Nanobody variants against a bacterial histidine phosphatase family protein

The target is a bacterial protein of the histidine phosphatase family, or possibly one domain of it. The nanobody's site spans a helical surface, a neighbouring strand and nearby loops, where hydrophobic side chains lie among charged ones.

Target sequence: MRIVLIRHGETEWNRIRRFQGRSDIPLNERGKEQVRALAEVLKNEHVAALYTSPLTRAVETALIIGTYHPAAPLLLEEGFVEMDLGEFDGMDAAHWAEHHAEFMKQWIKSPGVLQMPGGESLAQVQARAVASLKRIIQAHGAGESLLVCSHNFVILTLLCHAFHRPLDEFRTLKQDTAAFSTLTVSADGTLAVETLNERSHLRA

Starting nanobody sequence: EVQLVESGGGLVQPGRSLTLSCAASGFEVSDAVIGWYRQAPGKQRELVAAIGIDSTLYADSVKGRFTISRDNAKNSIYLQMNSLRPEDTALYYCAAQLVYPQTQYWGQGTQVTVSS

This is the structural model for those sequences.
Amino acid sequence: MRIVLIRHGETEWNRIRRFQGRSDIPLNERGKEQVRALAEVLKNEHVAALYTSPLTRAVETALIIGTYHPAAPLLLEEGFVEMDLGEFDGMDAAHWAEHHAEFMKQWIKSPGVLQMPGGESLAQVQARAVASLKRIIQAHGAGESLLVCSHNFVILTLLCHAFHRPLDEFRTLKQDTAAFSTLTVSADGTLAVETLNERSHLRA
Amino acid sequence: EVQLVESGGGLVQPGRSLTLSCAASGFEVSDAVIGWYRQAPGKQRELVAAIGIDSTLYADSVKGRFTISRDNAKNSIYLQMNSLRPEDTALYYCAAQLVYPQTQYWGQGTQVTVSS
């Protein structure tokens, strides 16, 4: 079984470096172009289903890709919604770094269990994302491929899980907008990373 | 019980307009990703337009000619099809994606035929 982890295409908040959690921001025009290029790369994948976060930017990404996979159902998965950034949702990254320096120090030092004020921690995101992924794996047969459209922190926490890497090291991993990473699932349920942050379909 | 019932299909001349309706029951259209798909004879089914919580998506082939809309009070979505072309001839389906139950639902389809 192969699982393709897809980060949604660019949104305007990505372009202007504004933190984006549960706020429901759609793809911008560049994001749609990125996802069309991604869809061309994935068009020959033998897809059994497309799972997506219900947030608009992920749903739009999944719908564009799904034009090449008409037999595959598109399914909404709440466990794949982006990290709840709480009070930081919508905040400019430069403003955040300037006005929340003490939180930023803790975020750099020990991000795994650090709670966003009014939001989630990476550990909470990983727990719900891994639970959803395990349930999805059980619903499908060996030899099938699944597409998962989700977000930065969800994908990075899943990659940490697959690498057996602690969440405090999550910044050693990267997943660009409209890029993908591929997992394989062994017969015993073991996850392995086959490709990481594939982005050759995007402009240089 | 979830149901999607399409209507408004028919025979129409090129350049004319047609409005498709999809009446939903068993869920609120405001809680779903819902849209229109079409399948021409001998071709794969393709997305035409979809509406989510805050956005719409159109296939490139219909952009500027077709408009999707939602009426929450009637629990329905619509597809306004303007400047119809022979290549728009297809069986048009309404489809919805729900979080709970985690399922994709399809209507039975309504035929649109564009012919001179």

All structures and binding outcomes here come from computation rather than measurement. Residues are numbered sequentially along each chain, not by an antibody scheme, and CDR1 to CDR3 are the binder's variable loops. Each trial mutates the running best, initially the starting nanobody, and is compared with it.

1. Is the Glu28Thr/Ile53Arg variant predicted to bind the target more strongly? Yes, it appears to. In CDR2, Ile53 only grazes target Asp24 and Thr56, whereas the positively charged Arg53 forms a salt bridge with Asp24. Binder position 28, in CDR1, makes no consistent contact in either form. The bridge is a plausible cause, though neither mutation is tested alone. Both are carried forward.

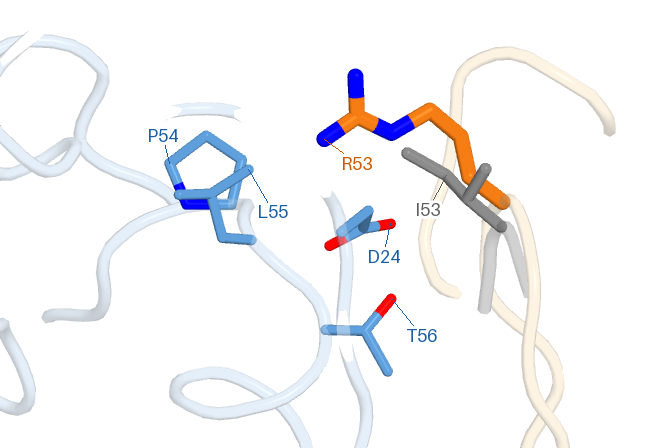
Ile53Arg, with the old side chain in gray, the new one in orange, and target Asp24, Pro54, Leu55 and Thr56 in blue. Only one of the repeated predictions is pictured each time, with dashes for its possible hydrogen bonds; some don't hold up in repeat predictions, and the text doesn't count them.

2. Does Gln104Trp do anything to predicted binding? Yes, it weakens it greatly. In CDR3, Gln104 rests against target Pro73 and hydrogen-bonds to the backbone of Leu74. The variant cannot be placed reliably on the target, perhaps because a bulky indole cannot reproduce the slim amide's bond to the strand. Gln104 stays.

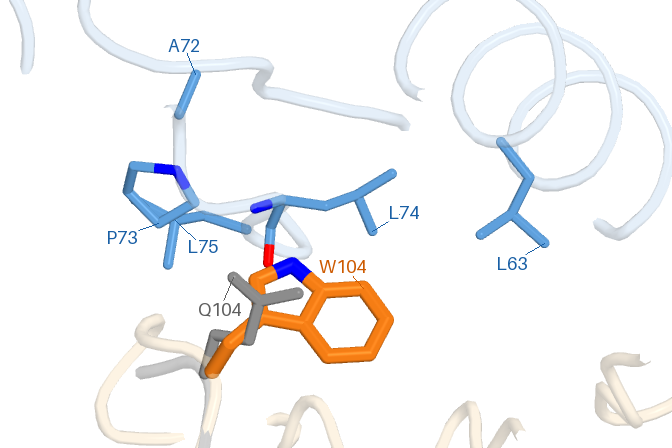
Gln104Trp, laid onto the earlier design's pose, near target Pro73, Leu74 and Leu75.

3. Would you expect Asp54Glu/Thr103Lys to destabilise the binder–target complex? No, it is predicted to be much more stable. Asp54 in CDR2 holds its negative charge close to target Asp24. Glu54 packs against that residue, and its extra length may let the charges separate. In CDR3, both Thr103 and Lys103 merely brush target Leu75. Elsewhere, binder Ser55 gains a hydrogen bond to target Glu60, binder Leu57 meets target Ile64, and binder Lys63 no longer sits near the like charge of target Lys32, although binder Val33 loses target Leu76. The credit cannot be divided, and both mutations are kept.

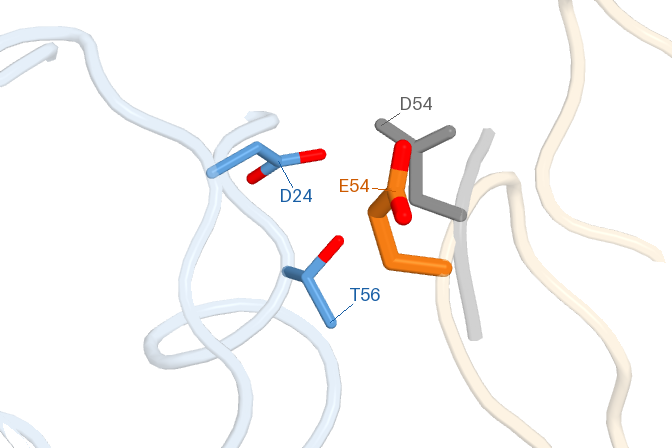
Asp54Glu beside target Asp24 and Thr56.

4. Is the Val99Ile/Gln102Phe variant predicted to bind more strongly? No, it appears to bind far more weakly. In CDR3, Val99 lies against target Leu76 and Glu78. Binder Gln102 packs against target Tyr51, Leu75 and Leu76, and hydrogen-bonds to Glu77, Arg135 and the Leu76 backbone. No dependable pose emerges for the variant. Phenylalanine's side chain cannot make those bonds, which suggests a cause, but the larger isoleucine may contribute. Neither is kept.

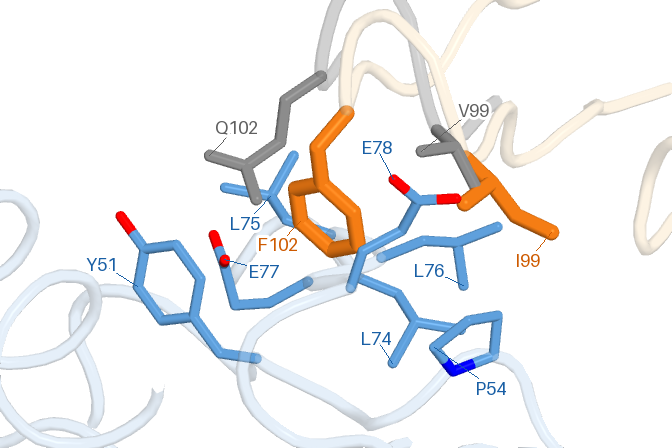
Val99Ile/Gln102Phe, laid onto the earlier design's pose, with target Tyr51, Leu75, Leu76, Glu77 and Glu78.

5. Does Val33Ser change predicted binding at all? Yes, it weakens it sharply. Val33 in CDR1 makes a hydrophobic contact with target Val59, and with serine the binder's placement becomes uncertain. A small polar side chain probably covers this nonpolar spot poorly. Val33 stays.

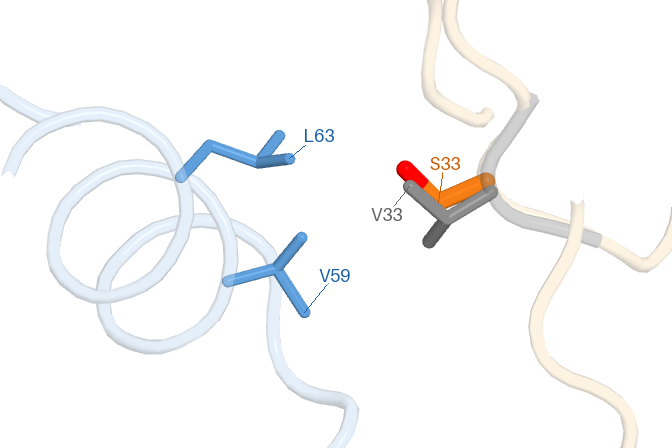
Val33Ser, laid onto the earlier design's pose, near target Val59 and Leu63.

6. Would you expect Arg53Asp to destabilise the complex? Yes, the predicted loss of stability is large. In the current running best, Arg53 makes only glancing contact with target Asp24. Aspartate puts a negative charge beside that acid, and framework Leu47 of the binder also loses its packing against target Leu63. Charge repulsion is a likely explanation, and Arg53 is retained.

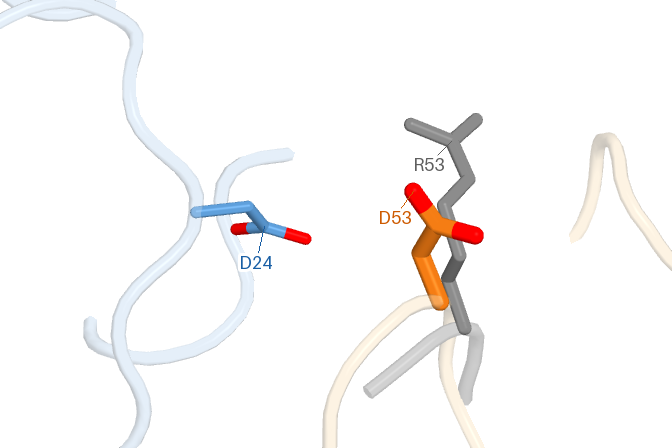
Arg53Asp next to target Asp24.

7. Is the Val99Pro/Tyr100Gly variant predicted to bind more tightly? No, it appears to bind much more weakly. Before the change, binder Val99 contacts target Leu76 and Glu78, while its CDR3 neighbour Tyr100 has no lasting contact. Afterwards there is no trustworthy pose to inspect. Proline restricts a backbone and glycine loosens it, so either could disturb the loop. Both are dropped.

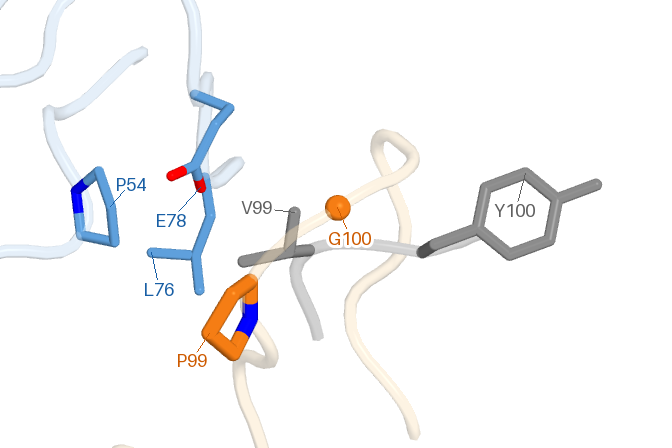
Val99Pro/Tyr100Gly with target Pro54, Leu76 and Glu78.

8. Does Val99Pro alone do anything to modelled binding? Yes, it weakens it greatly. Pro99 still touches target Leu76 and Glu78, so the local contacts do not explain the result. Further away, binder Gln44 loses target Pro70, binder Leu57 loses target Ile64, and binder Lys63 approaches target Lys32, although binder Val33 regains target Leu76. Proline may alter how CDR3 seats the whole nanobody. It does harm even without Tyr100Gly and is not kept.

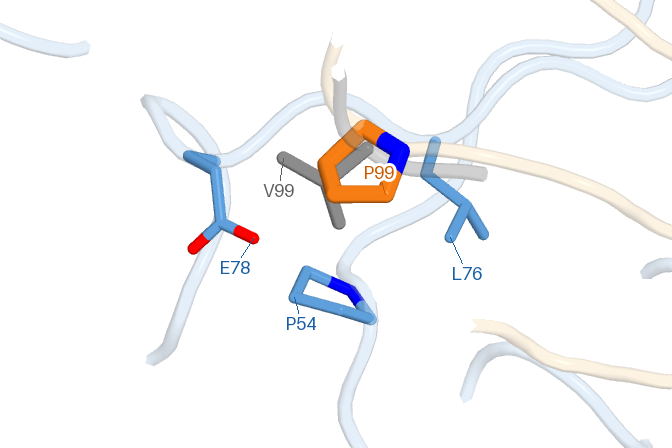
Val99Pro with target Pro54, Leu76 and Glu78.

9. Would you expect Gly52Val to destabilise the complex? No, the complex is predicted to be stabilised. Gly52 in CDR2 has no persistent target contact, whereas valine packs against target Thr56 and Val59, apparently filling space beside the helix. Three contacts also return: binder Val33 with target Leu76, binder Gln104 with target Pro73, and the salt bridge from binder Arg53 to target Asp24. This variant becomes the running best.

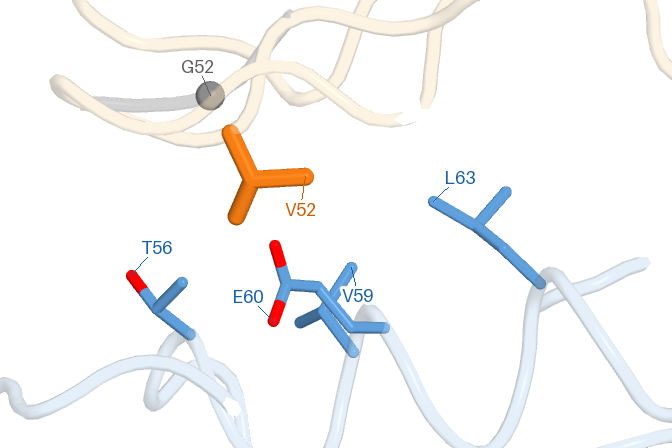
Gly52Val among target Thr56, Val59, Glu60 and Leu63.

10. Is the Ser55Pro/Leu98Ile variant predicted to bind more strongly? No, it appears far weaker. Ser55 in CDR2 hydrogen-bonds to target Glu60, while Leu98 in CDR3 only skims target Leu76. The variant has no convincing bound arrangement. Proline cannot donate a hydrogen bond, and isoleucine's branching near the backbone might disturb CDR3, so either could be responsible. Neither is kept.

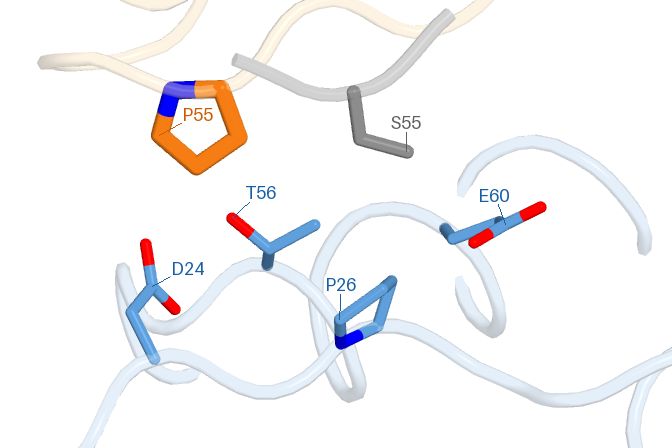
Ser55Pro near target Asp24, Pro26, Thr56 and Glu60.

11. Does Val33Trp affect predicted binding? Yes, it weakens it severely. Trp33 keeps valine's contacts with target Val59 and Leu76, and adds both packing against target Pro54 and a hydrogen bond to its backbone. These contacts do not account for the loss, though the large ring may fit only with strain. Added contacts need not mean a better design, and Val33 stays.

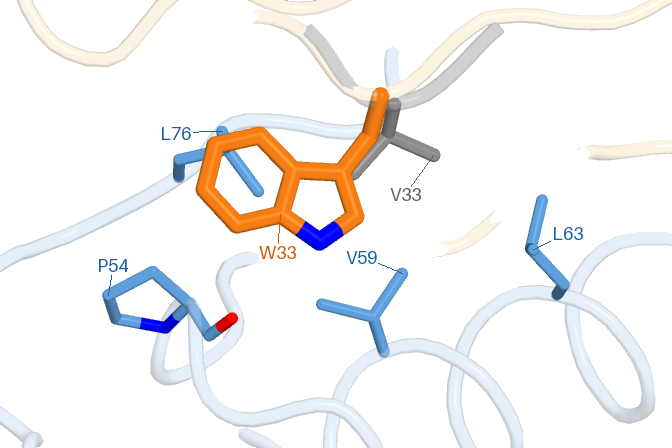
Val33Trp among target Pro54, Val59, Leu63 and Leu76.

12. Would you expect Gln102Trp to destabilise the complex? Yes, it is predicted to be much less stable. The amide of binder Gln102 can both donate and accept hydrogen bonds, which suits target Glu77, Arg135 and the Leu76 backbone. The variant cannot be positioned with confidence. Tryptophan is much larger and offers only one donor, so it probably cannot sustain this network. Gln102 stays.

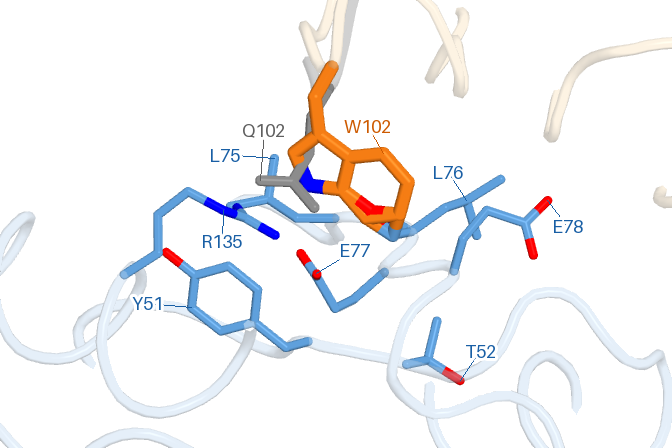
Gln102Trp with target Tyr51, Leu75, Leu76, Glu77 and Arg135.

13. Is the Ser55His/Val99Lys variant predicted to bind more strongly? No, it appears to bind more weakly. His55 trades serine's hydrogen bond to target Glu60 for packing against target Pro26 and Thr56. Binder Lys99 keeps target Leu76, reaches Pro54 and turns the Glu78 contact into a salt bridge. Binder Arg53 gains packing against target Asp24, while binder Gln97 loses target Leu76. The lost contacts may outweigh the new bridge, but the two mutations' effects cannot be separated. Both are dropped.

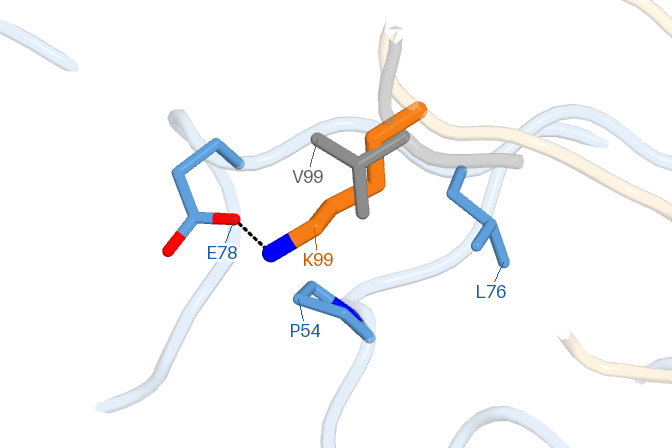
Val99Lys beside target Pro54, Leu76 and Glu78.

14. Does Ser55Arg do anything to computed binding? Yes, it weakens it. Despite its positive charge, Arg55 forms no salt bridge with target Glu60. Like histidine, it gives up the hydrogen bond and lies against target Pro26 and Thr56. Binder Arg53 again gains packing against target Asp24, but binder Leu57 loses target Lys32 and Ile64. A short, well-placed donor seems to matter more here than opposite charge, and Ser55 stays.

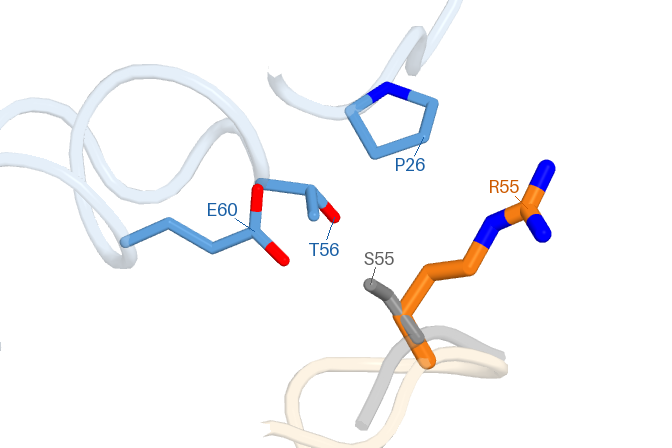
Ser55Arg with target Pro26, Thr56 and Glu60.

15. Would you expect Leu57Val/Gln97Met to destabilise the complex? No, predicted stability stays about the same. In CDR2, Leu57 reaches target Lys32, Leu63 and Ile64, whereas the shorter valine settles against Glu60. In CDR3, Met97 preserves glutamine's packing against target Leu74 and Leu76. Binder Arg53 also adds packing against target Asp24. Both mutations may be tolerated, or one may offset the other. The running best is unchanged.

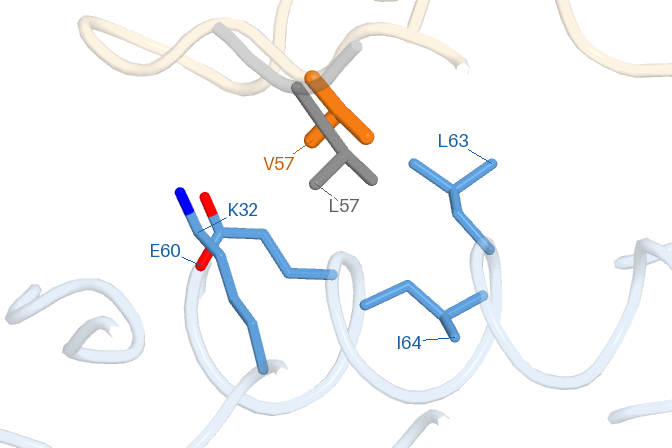
Leu57Val among target Lys32, Glu60, Leu63 and Ile64.

16. Is the Leu57Tyr/Val99Pro variant predicted to bind more tightly? No, it appears to bind far more weakly. Binder Leu57 normally meets target Lys32, Leu63 and Ile64, and binder Val99 meets target Leu76 and Glu78, but this variant yields no reliable pose. Val99Pro is damaging by itself in trial 8, so the result says little about tyrosine. Neither is kept.

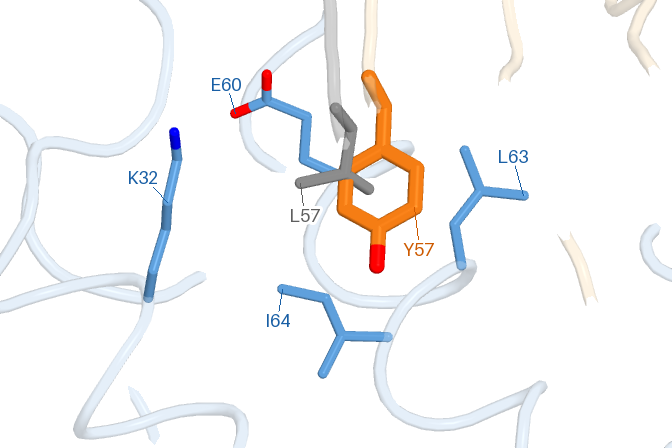
Leu57Tyr near target Lys32, Glu60, Leu63 and Ile64.

17. Does Leu98Gly matter to predicted binding at all? Yes, it weakens it greatly. Leu98 hardly contacts target Leu76, and glycine only brushes Leu74 to Leu76, yet the nanobody shifts. Its framework residues Gln44 and Arg45 lose their hold on target Pro70, and its Arg53 exchanges the bridge to target Asp24 for packing against Pro54. Binder Val33 picks up target Leu63. Leu98 probably supports the shape of CDR3, and it is retained.

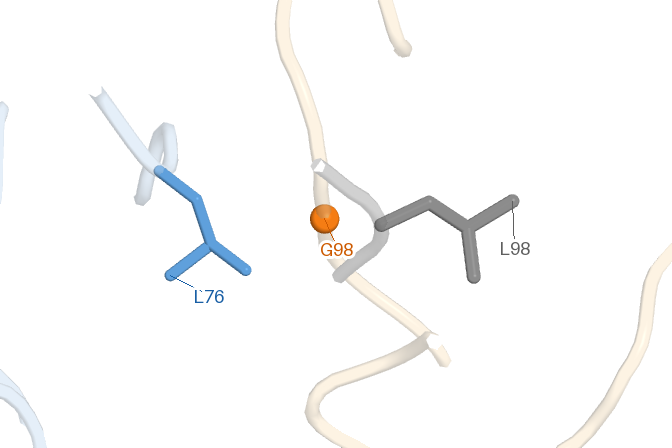
Leu98Gly beside target Leu76.

18. Would you expect Val33Phe/Leu57Phe to destabilise the complex? Yes, the modelled complex is strongly destabilised. Phe33 keeps target Val59 but swaps Leu76 for Leu63, while binder Phe57 holds target Ile64 and loses Lys32 and Leu63. The salt bridge from binder Asp60 to target Arg36 disappears, as does the packing of binder Gln104 against target Pro73. The rings may be too bulky for a close fit, though neither can be blamed alone. Both are dropped.

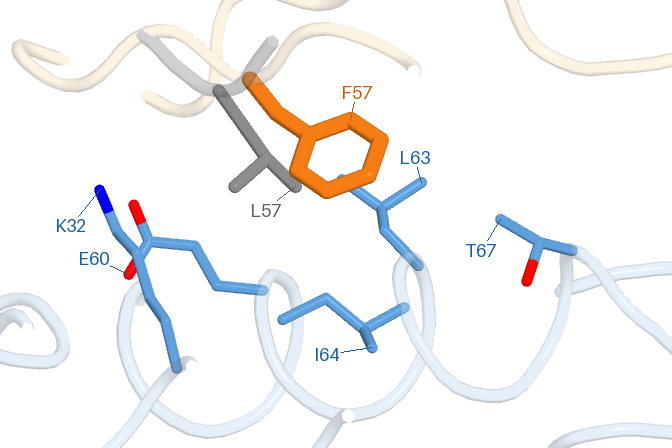
Leu57Phe with target Lys32, Glu60, Leu63, Ile64 and Thr67.

The best design overall is that of trial 9, carrying Glu28Thr/Gly52Val/Ile53Arg/Asp54Glu/Thr103Lys. It is predicted to bind far better than the starting nanobody.

Final nanobody sequence: EVQLVESGGGLVQPGRSLTLSCAASGFTVSDAVIGWYRQAPGKQRELVAAIVRESTLYADSVKGRFTISRDNAKNSIYLQMNSLRPEDTALYYCAAQLVYPQKQYWGQGTQVTVSS

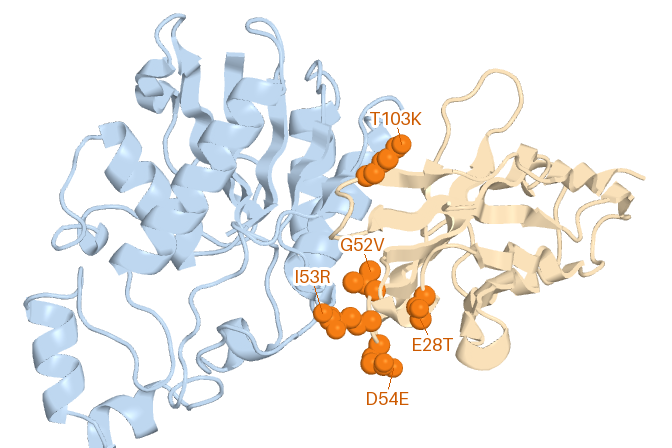
The whole final complex, with the target in pale blue, the binder in pale orange and the side chains that differ from the start as orange spheres.

Along the target's strand, the predictions favor glutamines at binder positions 102 and 104, whose amides bond to the target backbone, with Gln102 also engaging target Glu77 and Arg135. Binder Val99 and Gln97 cover target Leu76, and Leu98 appears to support their loop.

Against the helical surface, they favor compact hydrophobic side chains: binder Val33 and Val52 on target Val59, and an aliphatic residue such as leucine at binder position 57. Small, polar Ser55 on the binder suits target Glu60, and positive Arg53 suits target Asp24. Binder Glu54 and Lys103 are supported only as a pair. The binder's framework contributes too, with Gln44 and Arg45 at target Pro70, Leu47 at target Leu63, and Asp60 at target Arg36, although no trial mutates these positions.

In the binder, the predictions argue against serine or tryptophan at 33, negative charge at 53, a large side chain at 55, glycine at 98, proline at 99, bulky aromatics at 102 or 104, and paired phenylalanines at 33 and 57. Overall, they favor modest hydrophobic side chains that fit closely, polar groups that meet their partners, and a CDR3 that keeps its shape.